Designing an antibody Fv against acylphosphatase

The target is an animal acylphosphatase, a small enzyme that hydrolyses acyl phosphates. The site covers several strands and their neighbouring loops.

Target sequence: MAAARRIGGGIAKELISVDFEVFGRVQGVFFRKYTKKKATELNLVGWVKNTDMNTVVGQVQGEKSNISTMKQWLKHTGSKRSHIDRCEFKNENKITSLTFASFDIVK

Starting Fv: VH: EVQLVESGGGLVQPGRSLRLSCAASGFTLSDYGMHWVRQVPGKGLEWVSGISELFGTTGYVKSVKGRFTISRDNAKNSLYLQMNSLRAEDTALYYCVKSDWEVGSNPNFVSWGQGTLVTVSS VL: DIQMTQSPSTLSASVGDRVTITCRASQSIGNSLAWYQQKPGKAPKFLIYKASNLARGTPSRFSGSGDGTEFSLTISSLQPDDFATYYCLENEYVPKTFGQGTKVEIK

Folding the sequences together gives this model.
Amino acid sequence: MAAARRIGGGIAKELISVDFEVFGRVQGVFFRKYTKKKATELNLVGWVKNTDMNTVVGQVQGEKSNISTMKQWLKHTGSKRSHIDRCEFKNENKITSLTFASFDIVK
Amino acid sequence: EVQLVESGGGLVQPGRSLRLSCAASGFTLSDYGMHWVRQVPGKGLEWVSGISELFGTTGYVKSVKGRFTISRDNAKNSLYLQMNSLRAEDTALYYCVKSDWEVGSNPNFVSWGQGTLVTVSS
Amino acid sequence: DIQMTQSPSTLSASVGDRVTITCRASQSIGNSLAWYQQKPGKAPKFLIYKASNLARGTPSRFSGSGDGTEFSLTISSLQPDDFATYYCLENEYVPKTFGQGTKVEIK
Repeated sequence: MAAARRIGGGIAKELISVDFEVFGRVQGVFFRKYTKKKATELNLVGWVKNTDMNTVVGQVQGEKSNISTMKQWLKHTGSKRSHIDRCEFKNENKITSLTFASFDIVK
Repeated sequence: EVQLVESGGGLVQPGRSLRLSCAASGFTLSDYGMHWVRQVPGKGLEWVSGISELFGTTGYVKSVKGRFTISRDNAKNSLYLQMNSLRAEDTALYYCVKSDWEVGSNPNFVSWGQGTLVTVSS
Repeated sequence: DIQMTQSPSTLSASVGDRVTITCRASQSIGNSLAWYQQKPGKAPKFLIYKASNLARGTPSRFSGSGDGTEFSLTISSLQPDDFATYYCLENEYVPKTFGQGTKVEIK
């Protein structure tokens, strides 16, 4: 997928990139699958993966308001069977173009 | 040809510090979870500490939390364990361990070094 | 933290015997259990993952079973190479927890 090409009426939409790490009972409960589904619904790109410290990490990029919605989902909702203790965000930056074509689960 | 070579063990007095190193080759260290596992000679295995791939999230067994610090230097492809306020019960052979992913599974402790011995004694 | 209880602590057996080692978790770990074999003076060797899957190079006489809190490792016909200490490991939680080990000795 090409970068969003700054679609919008007369005002360029602000693109955000942010890394996340979700703590809790978040592996083995379809968390990555639902993260991909939610990110795709919000027109966000990036990746998500399980870690060796029993967390879920990833990066999500896209329009600022949709990033805000995604952050709330990662903090408070997650997949049906998950239990989120907390979610940490880092490397939150404005970006000029998307660097991924889609949102994918990585190994 | 994954290789893990530990060093830095030795005889130290209680209350002193020691830094263990693990030089890794055959893989990019930051792409995998890395761990320290110890074993008192003639006794069982104990997970001590781990550091996650990518973001470097750390964890520790309760008995070492606050005294030990796991870290890595990606440029040197090396893992470290800084051990402060050492106690007699920390005496053990310390293994450097690499996790790996099997198809459709959680990561497992697949590659182990040969260990470096730490003896804490007056 | 999870407690892992392995039994027996020591097992005396003869070549050709069928031996079974058990491992019990203090709470459910699903199938997130691995088995390791260790010979004196050597690092542990990865044997079984996900409770029942043989790691590469593990002889077919080894099998694992279990789910939830109760797990077993079985050697169908003990060979001279199998006299060793065996450890279970749960990897569902942090801290990761080993069982205390089962030493399989020649009778």

The site includes strand residues D19, E21, F23 and V57, the stretch from K49 to N54, and the loop around Q27. Binder residues carry VH or VL, and all others are the target's. Numbering runs sequentially along each chain. Every structure and outcome here is a computational prediction, not a measurement. Each round edits the reference, the best design so far.

Problem. What happens when VH T57R, in CDR-H2, is combined with VL V94Y, in CDR-L3?

Solution. A large loss is predicted. VH T57 hydrogen-bonds to E21 and rests against F23, while VL V94 contacts M53 and N54. The variant cannot be placed reliably on the target. Either larger side chain might crowd the interface.

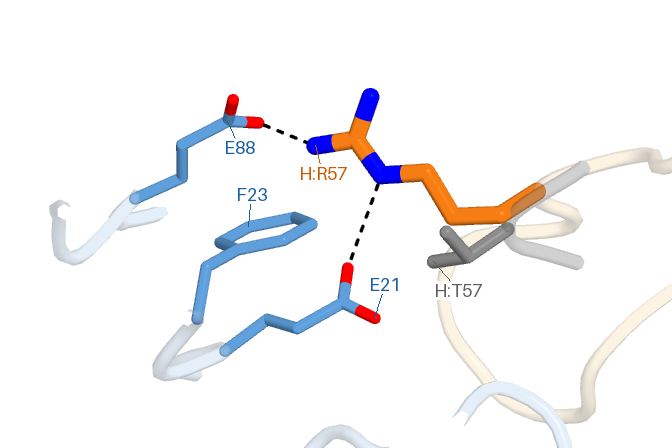
VH T57R near E21, F23 and E88, with the old side chain gray, the new one orange and target residues blue. In every panel, a dashed line is a polar contact in that particular model; a bond that most other predictions lack is treated as absent in the text.

Problem. How does the design fare with VH L54V, in CDR-H2?

Solution. It ranks better and becomes the reference. Leucine lies against target W47, whereas the shorter valine only grazes it. That reduced contact does not explain the gain.

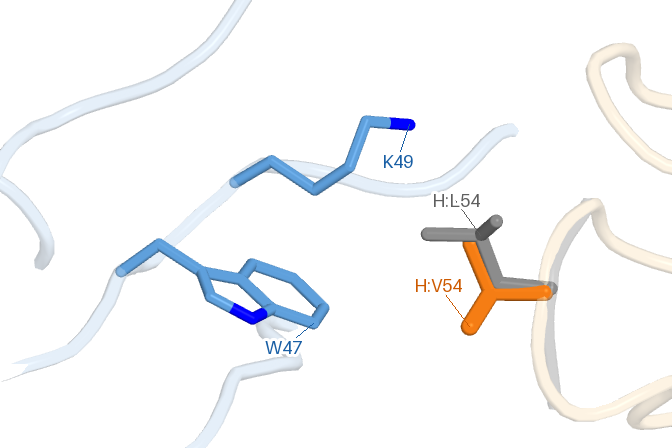
VH L54V beside target W47 and K49.

Problem. What follows from pairing VH P107V, in CDR-H3, with VL K96A, in CDR-L3?

Solution. The pair is predicted to be very damaging, and no dependable complex emerges. VH P107 sits against D52, and VL K96 hydrogen-bonds to N54 and the D52 backbone. Alanine's side chain cannot make those bonds, and removing proline may loosen its loop, so either edit could be responsible.

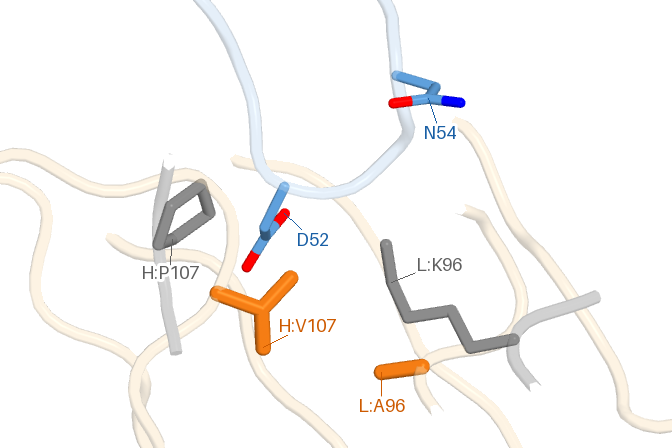
VH P107V and VL K96A with D52 and N54.

Problem. What does VH W101I do in CDR-H3?

Solution. It is expected to reduce affinity. Tryptophan spreads across N50, T51 and K107, while isoleucine just brushes N50. VH E53 gains packing against K49, but the reference stands.

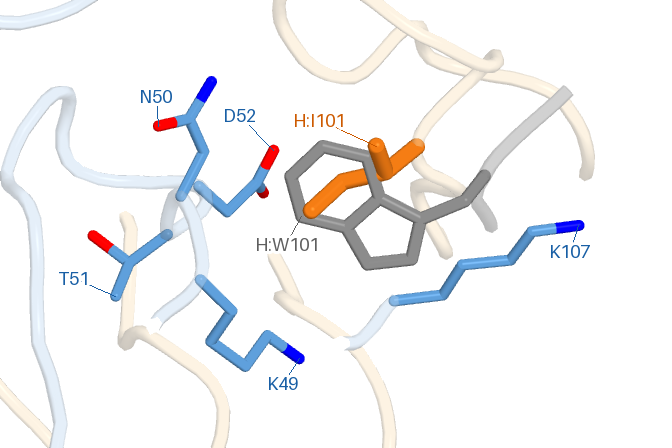
VH W101I near N50, T51 and K107.

Problem. How do VH S99F, in CDR-H3, and VL K96E perform together?

Solution. They rank far worse, leaving the binding geometry uncertain. Phenylalanine lacks the hydroxyl that bonds VH S99 to D52, and glutamate replaces a hydrogen-bond donor with a negative charge near that same aspartate. Both plausibly suit this acidic spot poorly.

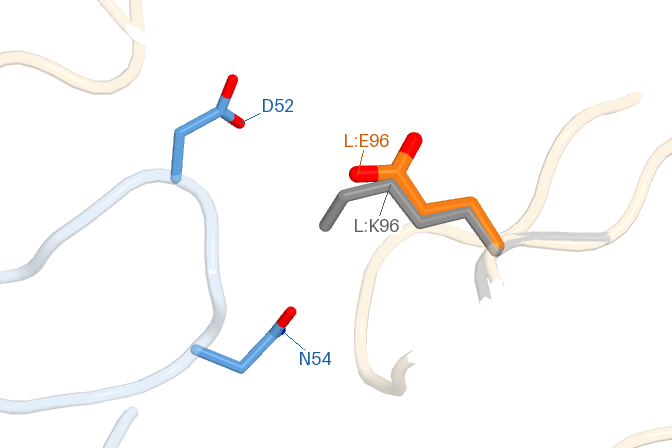
VL K96E near D52 and N54, with the variant overlaid on the earlier design's pose.

Problem. What if CDR-H3 takes an acid, through VH W101D?

Solution. The edit is predicted to be tolerated, ranking about level with the reference, which stays. Aspartate keeps no stable contact where tryptophan touches N50, T51 and K107. That packing therefore seems dispensable, and its loss alone cannot explain the isoleucine result.

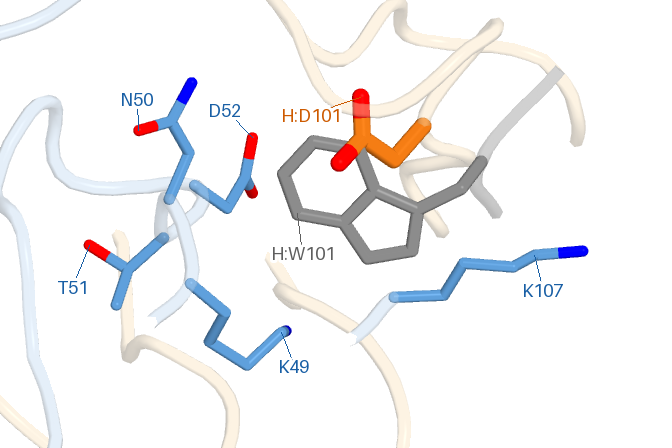
VH W101D near N50, T51 and K107.

Problem. What is the effect of VH G33R, in CDR-H1?

Solution. The predicted loss is large. Glycine makes only glancing contact with D52, and the arginine variant finds no trustworthy placement. A positive charge could complement D52, but there may be no room for so long a side chain.

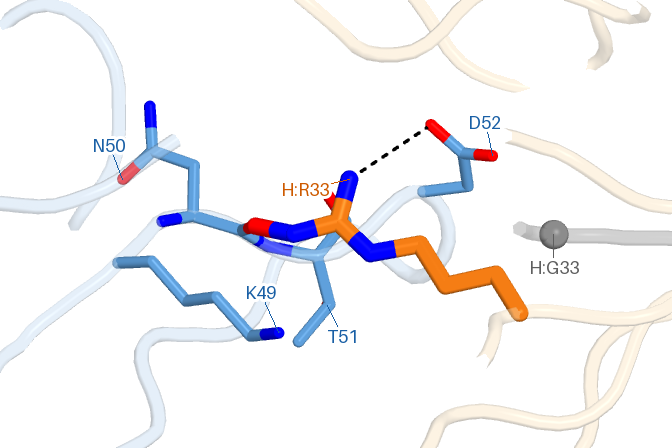
VH G33R beside the target stretch from K49 to D52.

Problem. Where does VH S99W rank when joined by VL N91I, in CDR-L3?

Solution. It ranks worse. Tryptophan trades serine's hydrogen bond to D52 for packing. VH S52 also loses contact with M53, and VH E53 loses both T51 and its bond to the D52 backbone. VL I91 retains the backbone bond to N54, so suspicion falls on the tryptophan, though the pair cannot settle this.

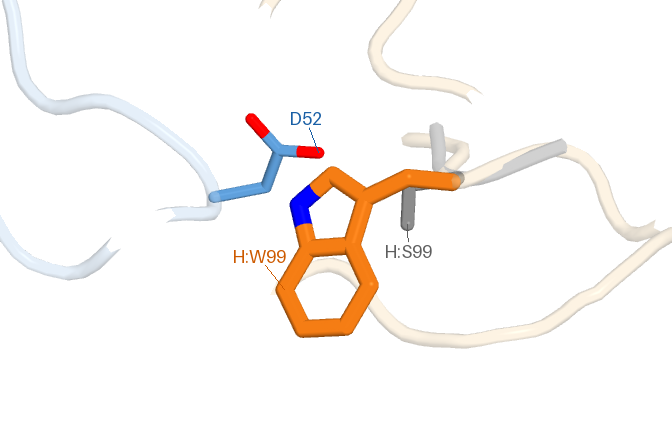
VH S99W next to D52.

Problem. Does VH N106E, in CDR-H3, change the ranking?

Solution. Predicted affinity is about the same, and the reference is retained. Asparagine skims Q27, while glutamate finds no lasting partner. The backbone bond from VL N91 to N54 also disappears, at little apparent cost.

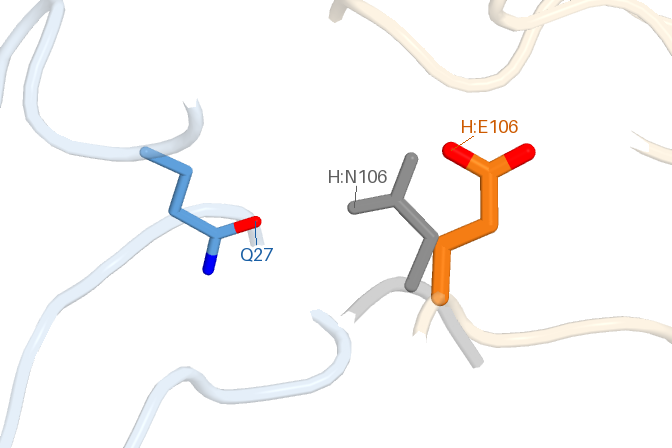
VH N106E next to Q27.

Problem. What comes of VH F55L, in CDR-H2?

Solution. The modelled interaction gets much weaker. Phenylalanine lies across D19 and V57, but leucine reaches only V57, and added packing of VH E53 against K49 fails to compensate. A broad, flat ring probably covers these strands better than a branched side chain.

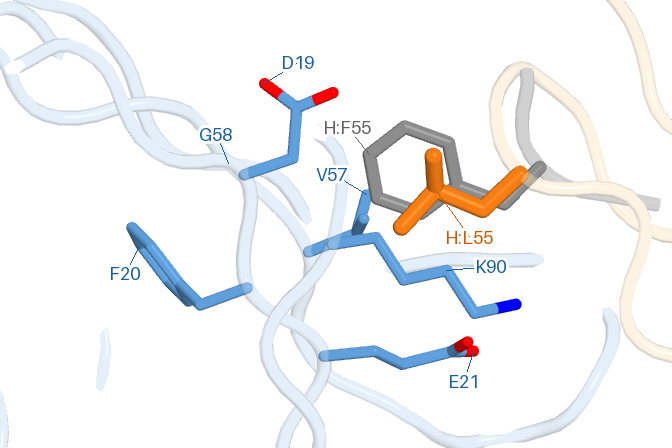
VH F55L with D19, E21, V57 and K90.

Problem. How does CDR-H2 respond to VH T58W?

Solution. The variant ranks far worse and yields no convincing complex. Threonine scarcely touches M53, so there is little direct contact to lose. The bulky ring may instead clash or distort the loop.

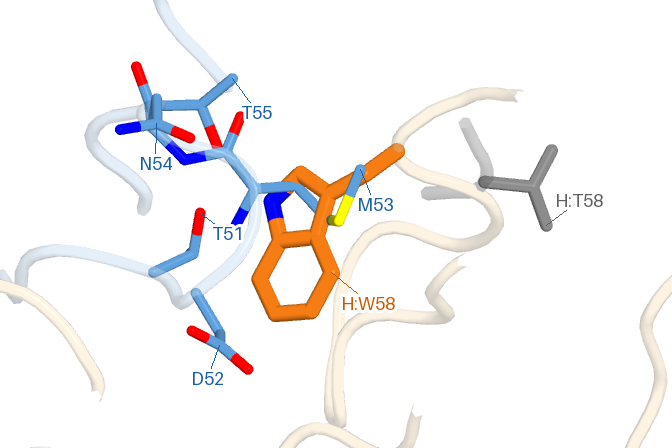
VH T58W near D52, M53 and N54, with the variant overlaid on the earlier design's pose.

Problem. What does VH S99F do alone?

Solution. It is predicted to be damaging. As with tryptophan, packing replaces the hydrogen bond to D52, and VH E53 loses its hold on T51 and the D52 backbone. VL V94 also parts from N54. Both aromatic variants bring VH V54 against target W47, suggesting that bulk here shifts the fit. The steeper fall in round five implicates VL K96E as well.

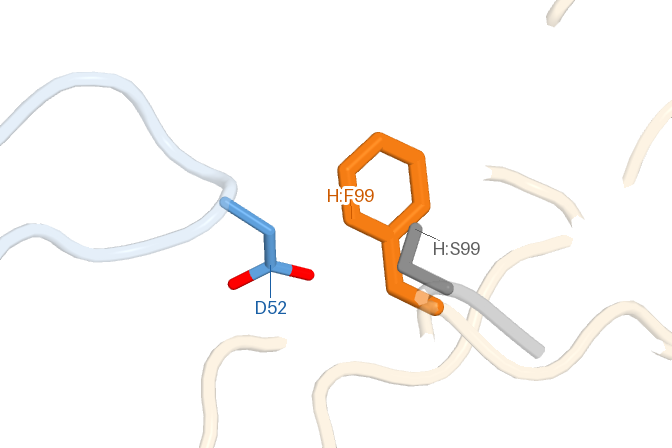
VH S99F next to D52.

Problem. What results from VL Y93N with VL K96R, both in CDR-L3?

Solution. The pair gives a predicted gain and enters the reference. Arginine keeps lysine's bond to the D52 backbone and exchanges the N54 bond for a salt bridge with D52. VL position 93 only brushes N54 with either residue. VH E53 and VH V54 gain packing against K49, while VH H35 loses packing against D52 and VL N91 its bond to N54. The salt bridge is a plausible cause, but neither edit is tested alone.

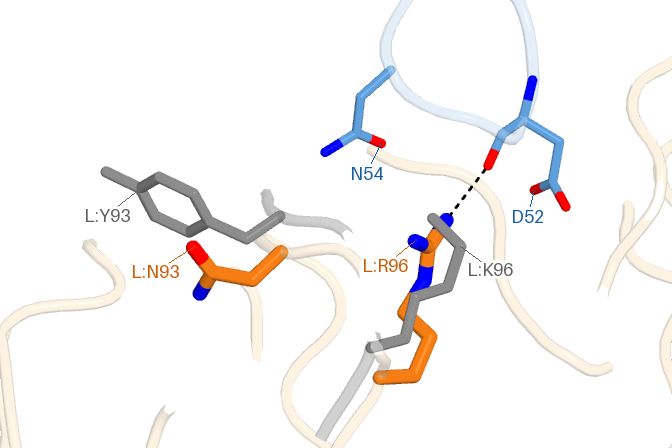
VL K96R and VL Y93N with D52 and N54.

Problem. What happens with VL G30R, in CDR-L1?

Solution. It is expected to enhance affinity and is carried forward. Glycine has no stable contact, whereas arginine reaches the Q27 backbone with a hydrogen bond, and VL N91 regains its backbone bond to N54. These bonds apparently outweigh any repulsion from nearby R25.

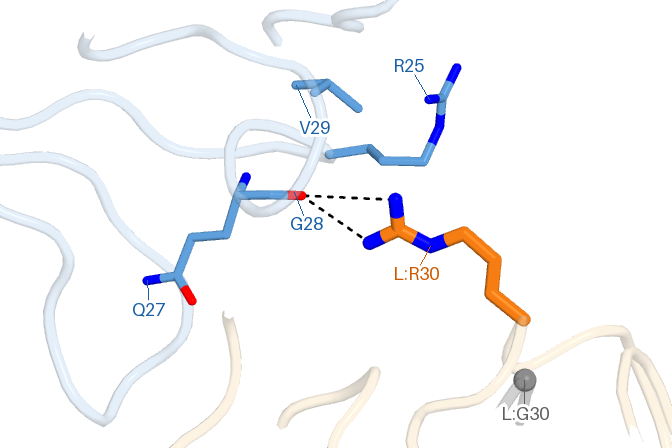
VL G30R with R25, Q27, G28 and V29.

Problem. How does VH W101I fare on this reference, accompanied by VL N91L?

Solution. The combination is predicted to be advantageous, and both edits are kept. Isoleucine now contacts N50 and T51, as tryptophan does in this reference, and leucine preserves the backbone bond to N54. Framework residue VH W47 loses contact with M53, and VL E92 its backbone bond to N54. The contacts leave the gain unexplained; the contrast with round four could reflect VL N91L or the intervening edits.

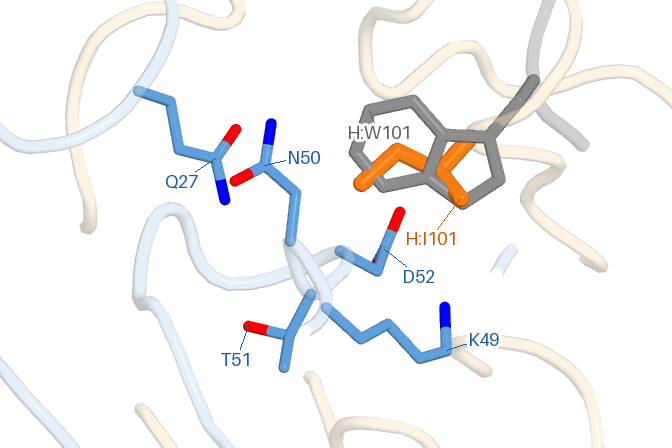
VH W101I near Q27, N50 and T51.

Problem. What is the consequence of VL R96T?

Solution. Modelled binding weakens sharply, so arginine stays. In this reference it hydrogen-bonds to N54 and the D52 backbone, while threonine, probably too short, makes no persistent contact. VH E53 ends up near the like-charged D52, and both it and VH V54 lose packing against K49. New contacts from VL E92 and VL V94 to N54 do not make up the difference.

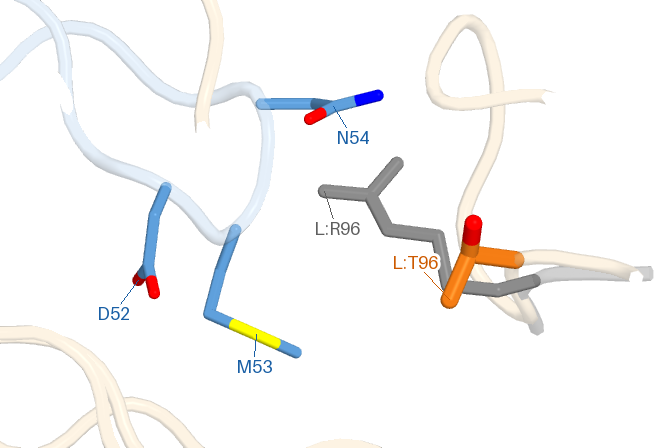
VL R96T with D52, M53 and N54.

The best design overall comes from round fifteen. It carries VH L54V, VH W101I, VL G30R, VL N91L, VL Y93N and VL K96R, and ranks far better than the start, with a confidently predicted interface.

Final Fv: VH: EVQLVESGGGLVQPGRSLRLSCAASGFTLSDYGMHWVRQVPGKGLEWVSGISEVFGTTGYVKSVKGRFTISRDNAKNSLYLQMNSLRAEDTALYYCVKSDIEVGSNPNFVSWGQGTLVTVSS VL: DIQMTQSPSTLSASVGDRVTITCRASQSIRNSLAWYQQKPGKAPKFLIYKASNLARGTPSRFSGSGDGTEFSLTISSLQPDDFATYYCLELENVPRTFGQGTKVEIK

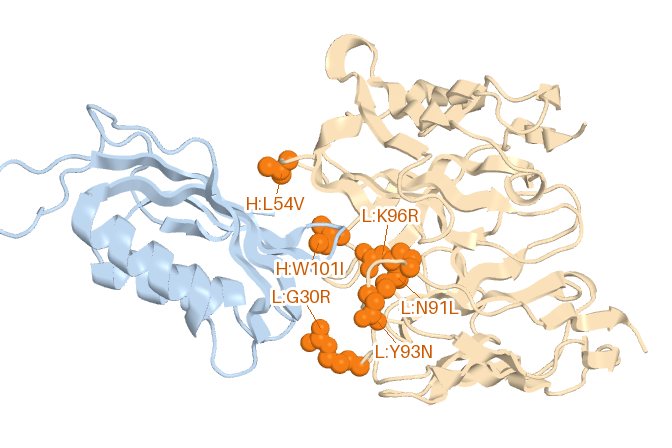
The final complex, with the target pale blue, the binder pale orange and side chains that differ from the start as orange spheres.

The predictions favor a binder that surrounds D52 and N54 with polar partners: a long, positive donor at VL 96, a small hydroxyl at VH 99, and VH H35. Alongside these, VH E53 pairs with K49, VH T57 bonds to E21, and VH S52 and VL V94 contact M53. The models also prefer an aromatic ring at VH 55 over D19 and V57, valine over leucine at VH 54, and arginine at VL 30 reaching the backbone of Q27 and G28.

VH 106 appears more permissive, and the preference at VH 101 seems to depend on context. The predictions argue against short or acidic residues at VL 96 and bulky ones at VH 33, VH 58 or VH 99. They also disfavor enlarging VH 57 and VL 94 together.